The target is a bacterial virulence protein, with the sequence: MKRSIITMSESGNIIMPDNVTDIWMSEQELGDLFGVIAPTFRASIRAIYKSGALKEYEVQKYIRLENGYHANVFSLTMIVALAFRINSFGAEQMRNAILKRMYLRKEKTTFFFSLGSNGTKASNYQA

The starting design is a 68-residue helical minibinder: SAEDVSDEEFDILEDKFIEDLKSLIQKGFSAFKNMSARMFFLFVKVVESKILGDAEKYRKYFVEYHAA

Backbone model:
């Protein structure tokens, strides 16, 4: 199975993969990203399923990894959910990266194409 | 419905969501645990759709989130 993961740089910055459409992360990769041990995020996952917010069959798979071992992997949907349910440095960095992404997109909706703006002060924003 | 929301109305809803997100982050982890299952699902789908760059789903879930 071809998959991508989210990681964190040595400076604590969240690194999104080039292909965001195939993000699936193993328990070990989640632990590395969020900086918590497996019992902590497993408790959060179980609580999310029990609440009915996410369905296990939609966000979790059991696959053979590239290293030949089998593991549970979790979709981007679950990763986002965990970012807002886990109290850790990695989850905080993830939440802040999400907020920045939403805030910057809002500013970029005001692109100026030299065709004129009708009474609006225009500026050129970059991604 | 998402089809009935103008671009100007969507811009207002997006501003509200960003302010809600800031507030929820500032209030800390417990605020997210107090969301209903449906509200949390919609919140997660809005964020996911933004990450994926899926403008149709982003607008859809955005409208549903603010209507809930």

The site is a largely helical surface where target Leu76, Val80, Ala81, Phe84, Ile98, Leu99 and Met102 form a hydrophobic patch, bordered by polar residues such as Thr77, Arg85 and Lys106. The binder covers it mainly with helices 1 and 3. All structures and outcomes here are computed, and none is measured experimentally. Each round edits the running best, initially the starting design, and edits carry forward only if they improve on it.

In round 1, the Ile18Leu and Lys50Arg substitutions are together predicted to be neutral for affinity. Leu18 in helix 1 still lies against target Met102, Tyr103 and Lys106. Arg50 in helix 3 keeps the contact with target Met102 and, like lysine, holds a positive charge near target Arg105.

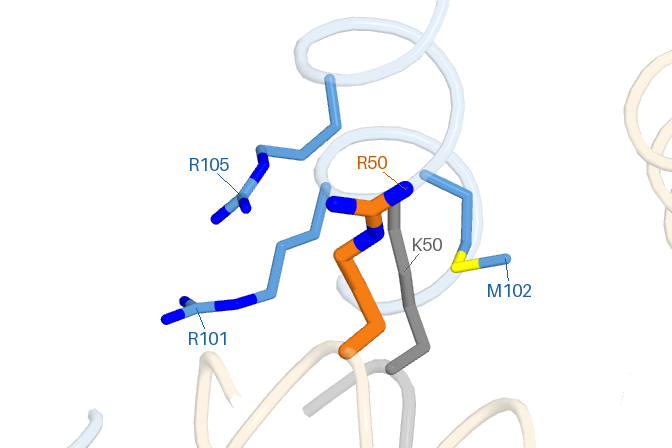
Lys50Arg, with the old side chain in gray, the new one in orange, and target Arg101, Met102 and Arg105 in blue. These views use one predicted model apiece and draw its polar contacts as dashes; the discussion ignores those that don't recur across predictions.

Round 2 sets Lys33Glu against the running best, and predicted binding is a tie. The helix 2 lysine only grazes target Arg85, whereas glutamate rests against it. The charges are now complementary, but no salt bridge appears.

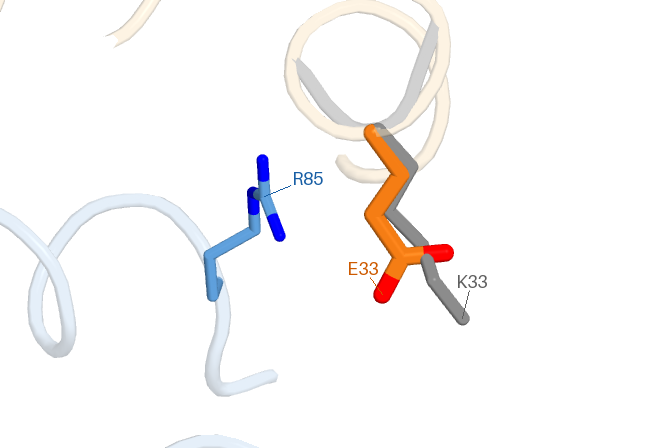
Lys33Glu beside target Arg85.

In round 3, Leu21Gln renders the modelled binder neither more nor less potent at binding. The helix 1 leucine touches target Phe84 and Leu99, and the polar glutamine retains only Leu99. This suggests that the contact from this position to Phe84 is dispensable.

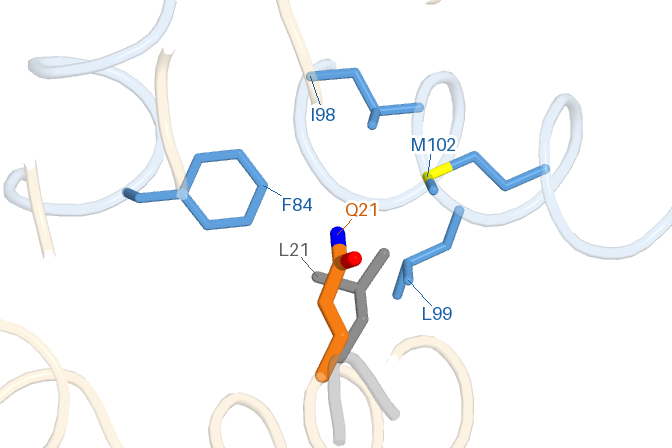
Leu21Gln with target Phe84, Ile98, Leu99 and Met102.

In round 4, Asp15Arg with Phe40Met makes predicted binding no different. In helix 1, Arg15 replaces a salt bridge to target Lys106 with a pairing of like charges. In helix 3, Met40 meets target Ala53 in place of Ala81 and Arg85. New contacts elsewhere, including a hydrogen bond from binder Lys22 to target Tyr103, may offset the losses.

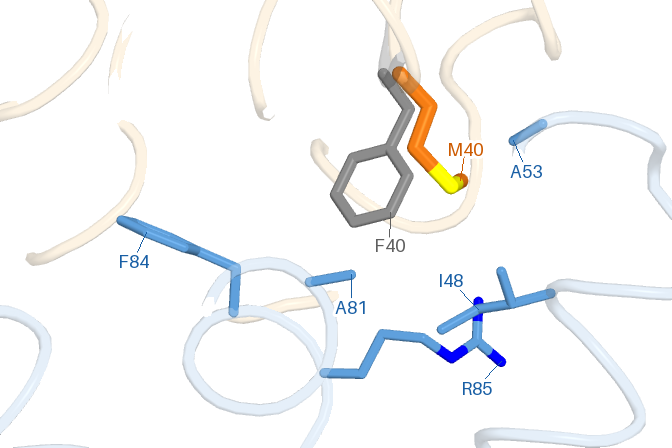
Phe40Met with target Ile48, Ala53, Ala81, Phe84 and Arg85.

Once Lys45Gln is introduced in round 5, the computed interaction persists at about the same strength. Either side chain at this helix 3 position only brushes target Thr77. Nearby, binder Phe40 gains target Ile48, while binder Phe41 loses target Leu54 and binder Glu48 loses its hydrogen bond to the Thr77 backbone.

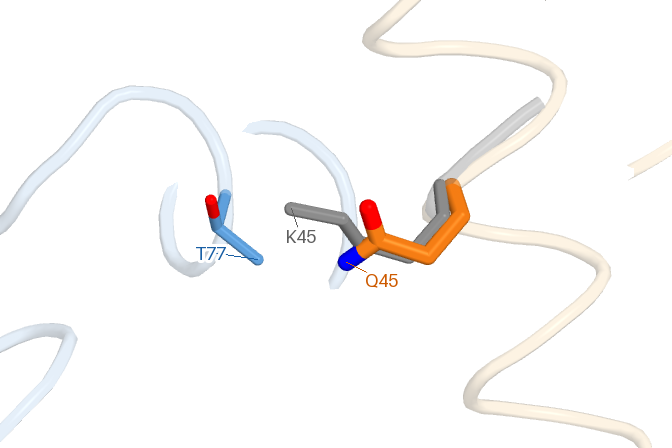
Lys45Gln beside target Thr77.

In round 6, the Phe32Lys and Ala37Phe substitutions are jointly neutral for predicted affinity. Lys32 gives up the aromatic contact from helix 2 to target Phe84, though binder Leu24 now reaches that ring and may compensate. Phe37 in helix 3, despite its bulk, meets the same target residues as alanine, Ser51 and Ala53.

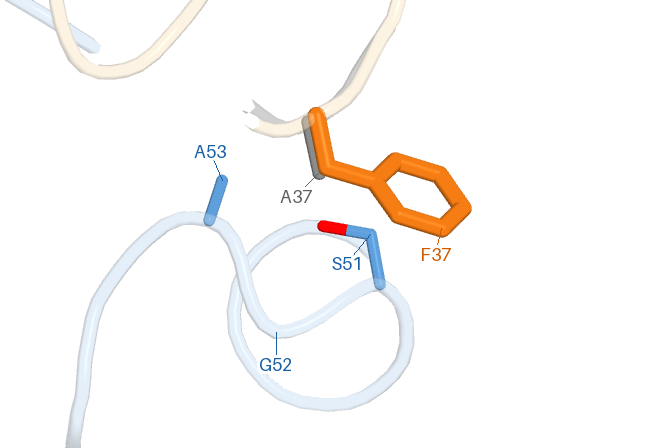
Ala37Phe with target Ser51, Gly52 and Ala53.

In round 7, Ala37Ser and Phe40Tyr, both in helix 3, leave the binder's expected potency unchanged. Ser37 stays against target Ser51 and Ala53. Tyr40 keeps the ring on target Ala81 and Arg85, reaches target Ile48 and adds a hydrogen bond to the Ala81 backbone. The cost of removing water from the hydroxyl may cancel the value of that bond.

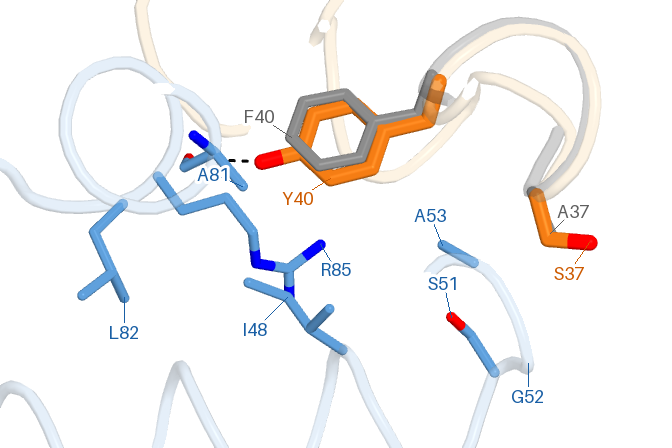
Phe40Tyr and Ala37Ser with target Ile48, Ser51, Ala53, Ala81 and Arg85.

In round 8, Phe43Ile makes predicted binding stronger. The helix 3 phenylalanine lies against target Phe84, which the smaller isoleucine hardly reaches. The gains appear elsewhere: binder Ile25 now meets Phe84, binder Phe40 meets target Ile48, and binder Lys22 hydrogen-bonds to target Tyr103. Removing the bulky ring plausibly lets the surrounding helices settle more closely on the target. This variant becomes the running best.

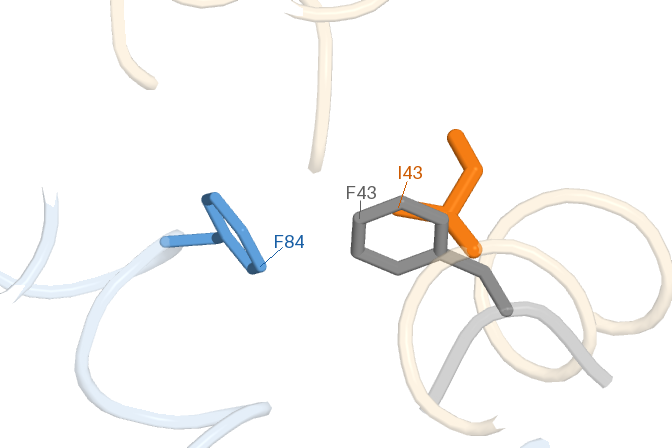
Phe43Ile beside target Phe84.

Once Val47Tyr and Glu48Asp are introduced in round 9, the modelled interaction weakens sharply. Val47 in helix 3 fits among target Val80, Phe84 and Ile98, whereas the much larger tyrosine trades Phe84 for Met102. The shorter Asp48 still hydrogen-bonds to target Thr77, but loses the bond to its backbone and the contact with target Leu76. The binder shifts on the target, and its Val44 leaves Val80. Crowding at 47 and lost reach at 48 are both plausible causes, which this pair cannot separate.

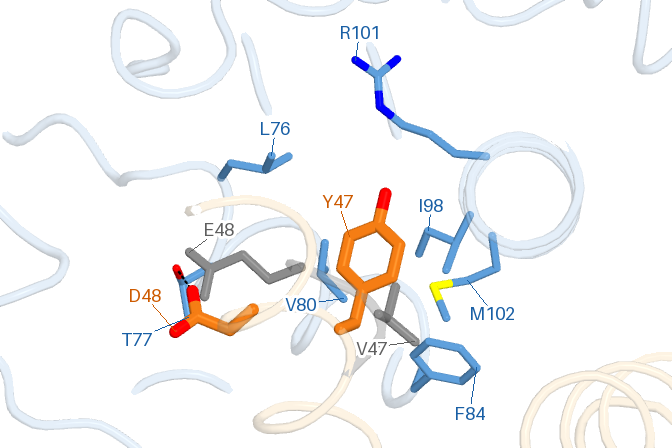
Val47Tyr and Glu48Asp with target Leu76, Thr77, Val80, Phe84, Ile98 and Met102.

Round 10 compares Gln26Lys with the running best and gives a tie in computed binding. Neither side chain at this helix 1 position makes lasting contact with the target, so the added charge probably has little to act on.

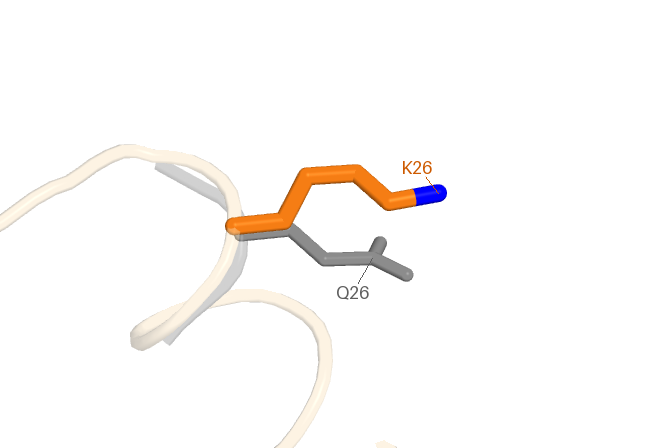
Gln26Lys, with no target residue near enough to be drawn.

In round 11, Phe29Pro and Phe62Thr are predicted to render the binder more potent at binding. In helix 2, Pro29 keeps target Arg85 and Asn87 but gives up the phenylalanine's contacts with Ile86 and Arg95. Position 62 in helix 4 has no stable target contact before or after. Binder Phe40 gains target Phe84, and binder Lys50 forms hydrogen bonds with target Arg101 and the Leu104 backbone, while binder Lys22 loses target Tyr103. The binder may seat itself better overall, though neither edit can be credited alone. Both join Phe43Ile in the running best.

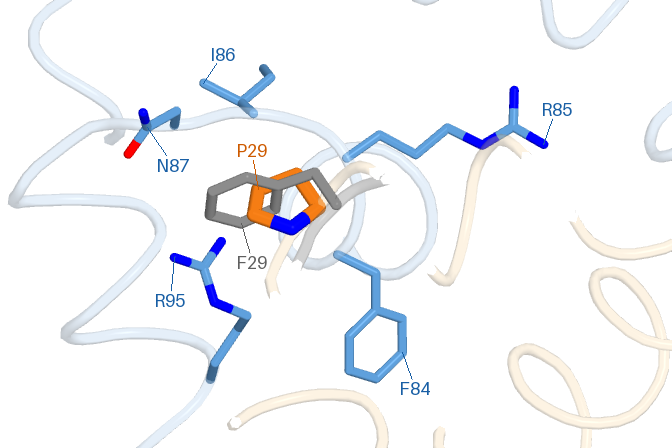
Phe29Pro with target Phe84, Arg85, Ile86, Asn87 and Arg95.

In round 12, the Glu48Gln substitution is neutral with respect to predicted affinity. Glutamine matches glutamate in length, stays against target Leu76 and Thr77, and hydrogen-bonds to Thr77, although no longer to its backbone. The negative charge therefore appears unnecessary.

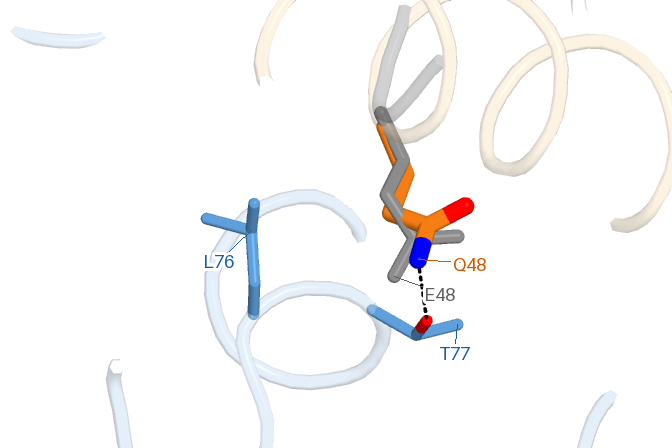
Glu48Gln with target Leu76 and Thr77.

In round 13, Phe17Leu with Pro29Ile makes modelled binding no different. Leu17 in helix 1 largely withdraws from target Met102, while Ile29 adds target Ile86 to the proline's contacts with Arg85 and Asn87. The backbone of binder Phe32 loses a hydrogen bond to Arg85. The tie suggests that proline is not uniquely suited to position 29.

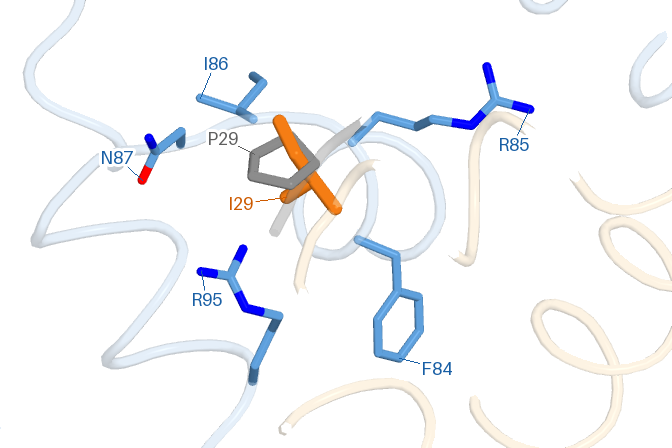
Pro29Ile with target Phe84, Arg85, Ile86, Asn87 and Arg95.

Once Ile18Leu and Phe40Ile are introduced in round 14, the predicted strength of the interaction holds steady. Leu18 preserves the contacts with target Met102 and Tyr103. Ile40 touches only target Ala53, where the ring spans Ile48, Ala81, Phe84 and Arg85. New packing, including binder Leu24 against Phe84 and binder Phe32 against Arg85, may make up the difference.

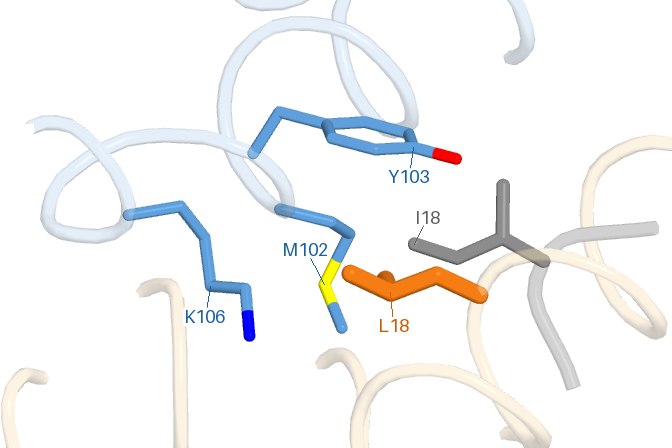
Ile18Leu with target Met102, Tyr103 and Lys106.

In round 15, the Ile18Met and Val47Ala substitutions have no net effect on computed affinity. The longer Met18 extends to target Lys106, which also gains salt bridges with binder Asp11, Glu14 and Asp15. Ala47 loses target Val80 but keeps Phe84 and Ile98. A smaller side chain at 47 thus seems tolerable, at least in this pairing.

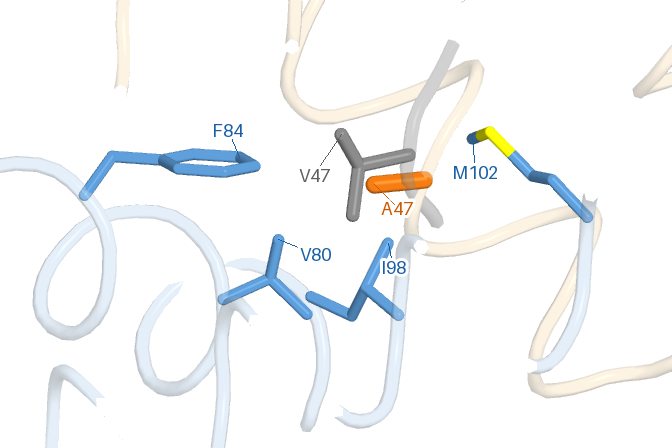
Val47Ala with target Val80, Phe84, Ile98 and Met102.

Round 16 sets Ile18Ala with Leu21Val against the running best, and neither design has the advantage in predicted binding. Both edits shorten side chains on helix 1. Ala18 loses target Met102 but retains Tyr103, and Val21 still reaches target Phe84 and Leu99. This face of the helix appears to tolerate some loss of hydrophobic bulk.

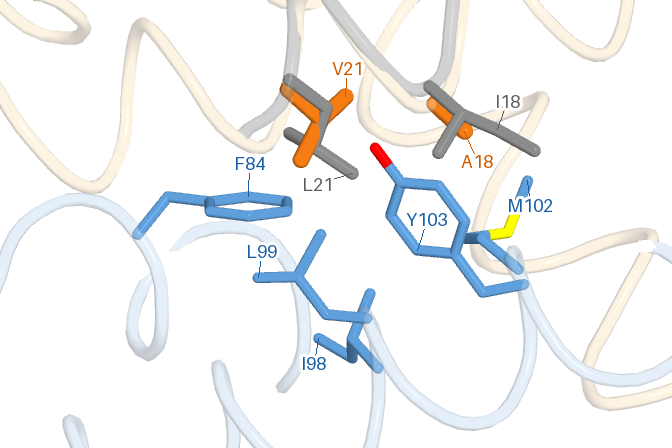
Ile18Ala and Leu21Val with target Phe84, Ile98, Leu99, Met102 and Tyr103.

In round 17, Lys22Met renders the binder no more and no less potent in the prediction. Methionine preserves the helix 1 lysine's packing against target Leu99 and adds Tyr103. Hydrogen bonds from binder Glu19 to Tyr103 and from binder Lys50 to target Arg101 and Leu104 disappear, perhaps balancing the added nonpolar contact.

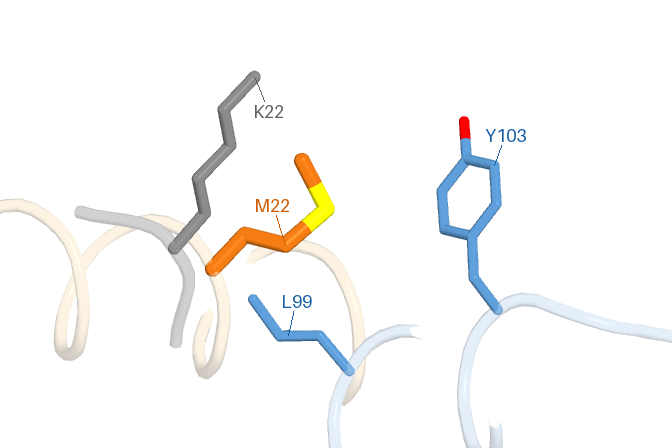
Lys22Met with target Leu99 and Tyr103.

In round 18, Glu48Arg makes no difference to expected binding. Despite the reversed charge, arginine lies along target Leu76 and Thr77 and hydrogen-bonds to Thr77, though not to its backbone. As with glutamine, a long side chain with a polar tip seems to suffice.

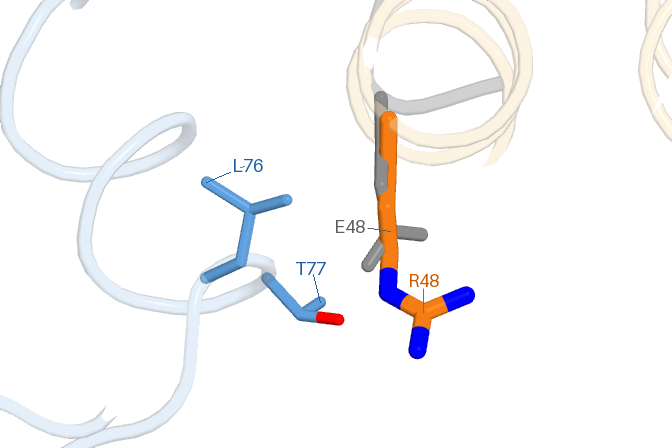
Glu48Arg with target Leu76 and Thr77.

Once Glu19Val and Val46Met are introduced in round 19, the modelled interaction remains about as strong. Val19 in helix 1 cannot form the glutamate's hydrogen bond to target Tyr103, and Met46 in helix 3 loses the valine's marginal contact with target Met102. Both positions appear peripheral.

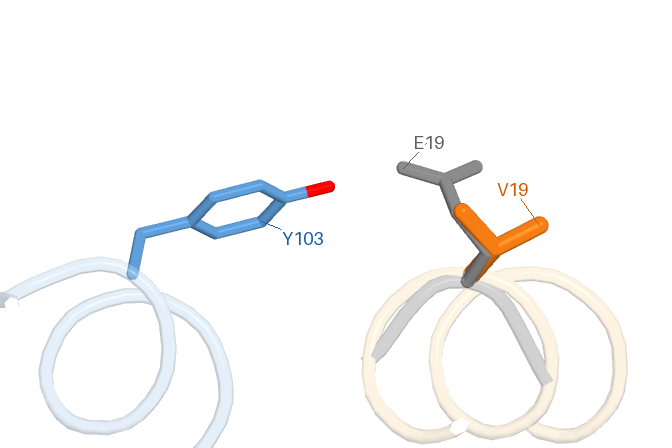
Glu19Val beside target Tyr103.

The best design overall is the round 11 variant, which carries Phe29Pro, Phe43Ile and Phe62Thr. Its interface is modelled with confidence, and it ranks far above the starting design in predicted binding. Its sequence is: SAEDVSDEEFDILEDKFIEDLKSLIQKGPSAFKNMSARMFFLIVKVVESKILGDAEKYRKYTVEYHAA

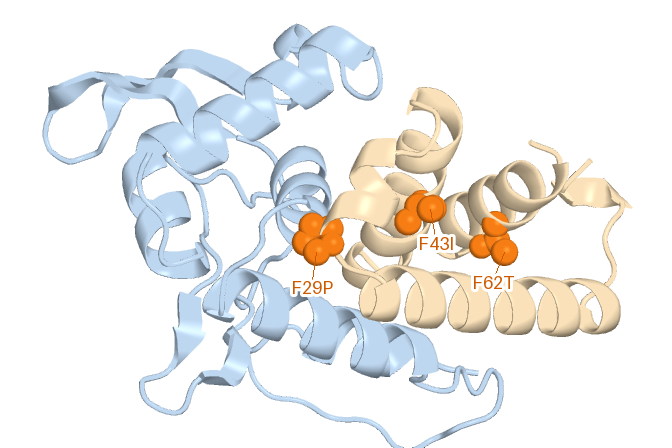
The final complex, with the target in pale blue, the binder in pale orange and the side chains that differ from the start as orange spheres.

The predictions favor a binder that covers the target's hydrophobic patch with nonpolar side chains that fit without crowding. On helix 3, Phe40, Val44 and Val47 cover the region around target Val80, Ala81 and Phe84, flanked by binder Phe41 on target Ala53 and Leu54, and by binder Ile51 and Leu52 on target Leu76. On helix 1, Phe17, Ile18, Leu21 and Ile25 cover target Phe84, Leu99, Met102 and Tyr103. Binder positions 18, 21 and 40 accept several other side chains without a net gain.

Isoleucine is favored over phenylalanine at binder position 43, as is the combination of Pro29 and Thr62 over phenylalanines. Position 47 suits a small hydrophobic residue, and position 48 a long polar one, charged or neutral, that reaches target Leu76 and hydrogen-bonds to Thr77. Changes of charge around the rim bring no predicted benefit. The main thing to avoid is a bulky residue at 47 combined with a shortened one at 48, which displaces the modelled binder and greatly weakens its predicted binding.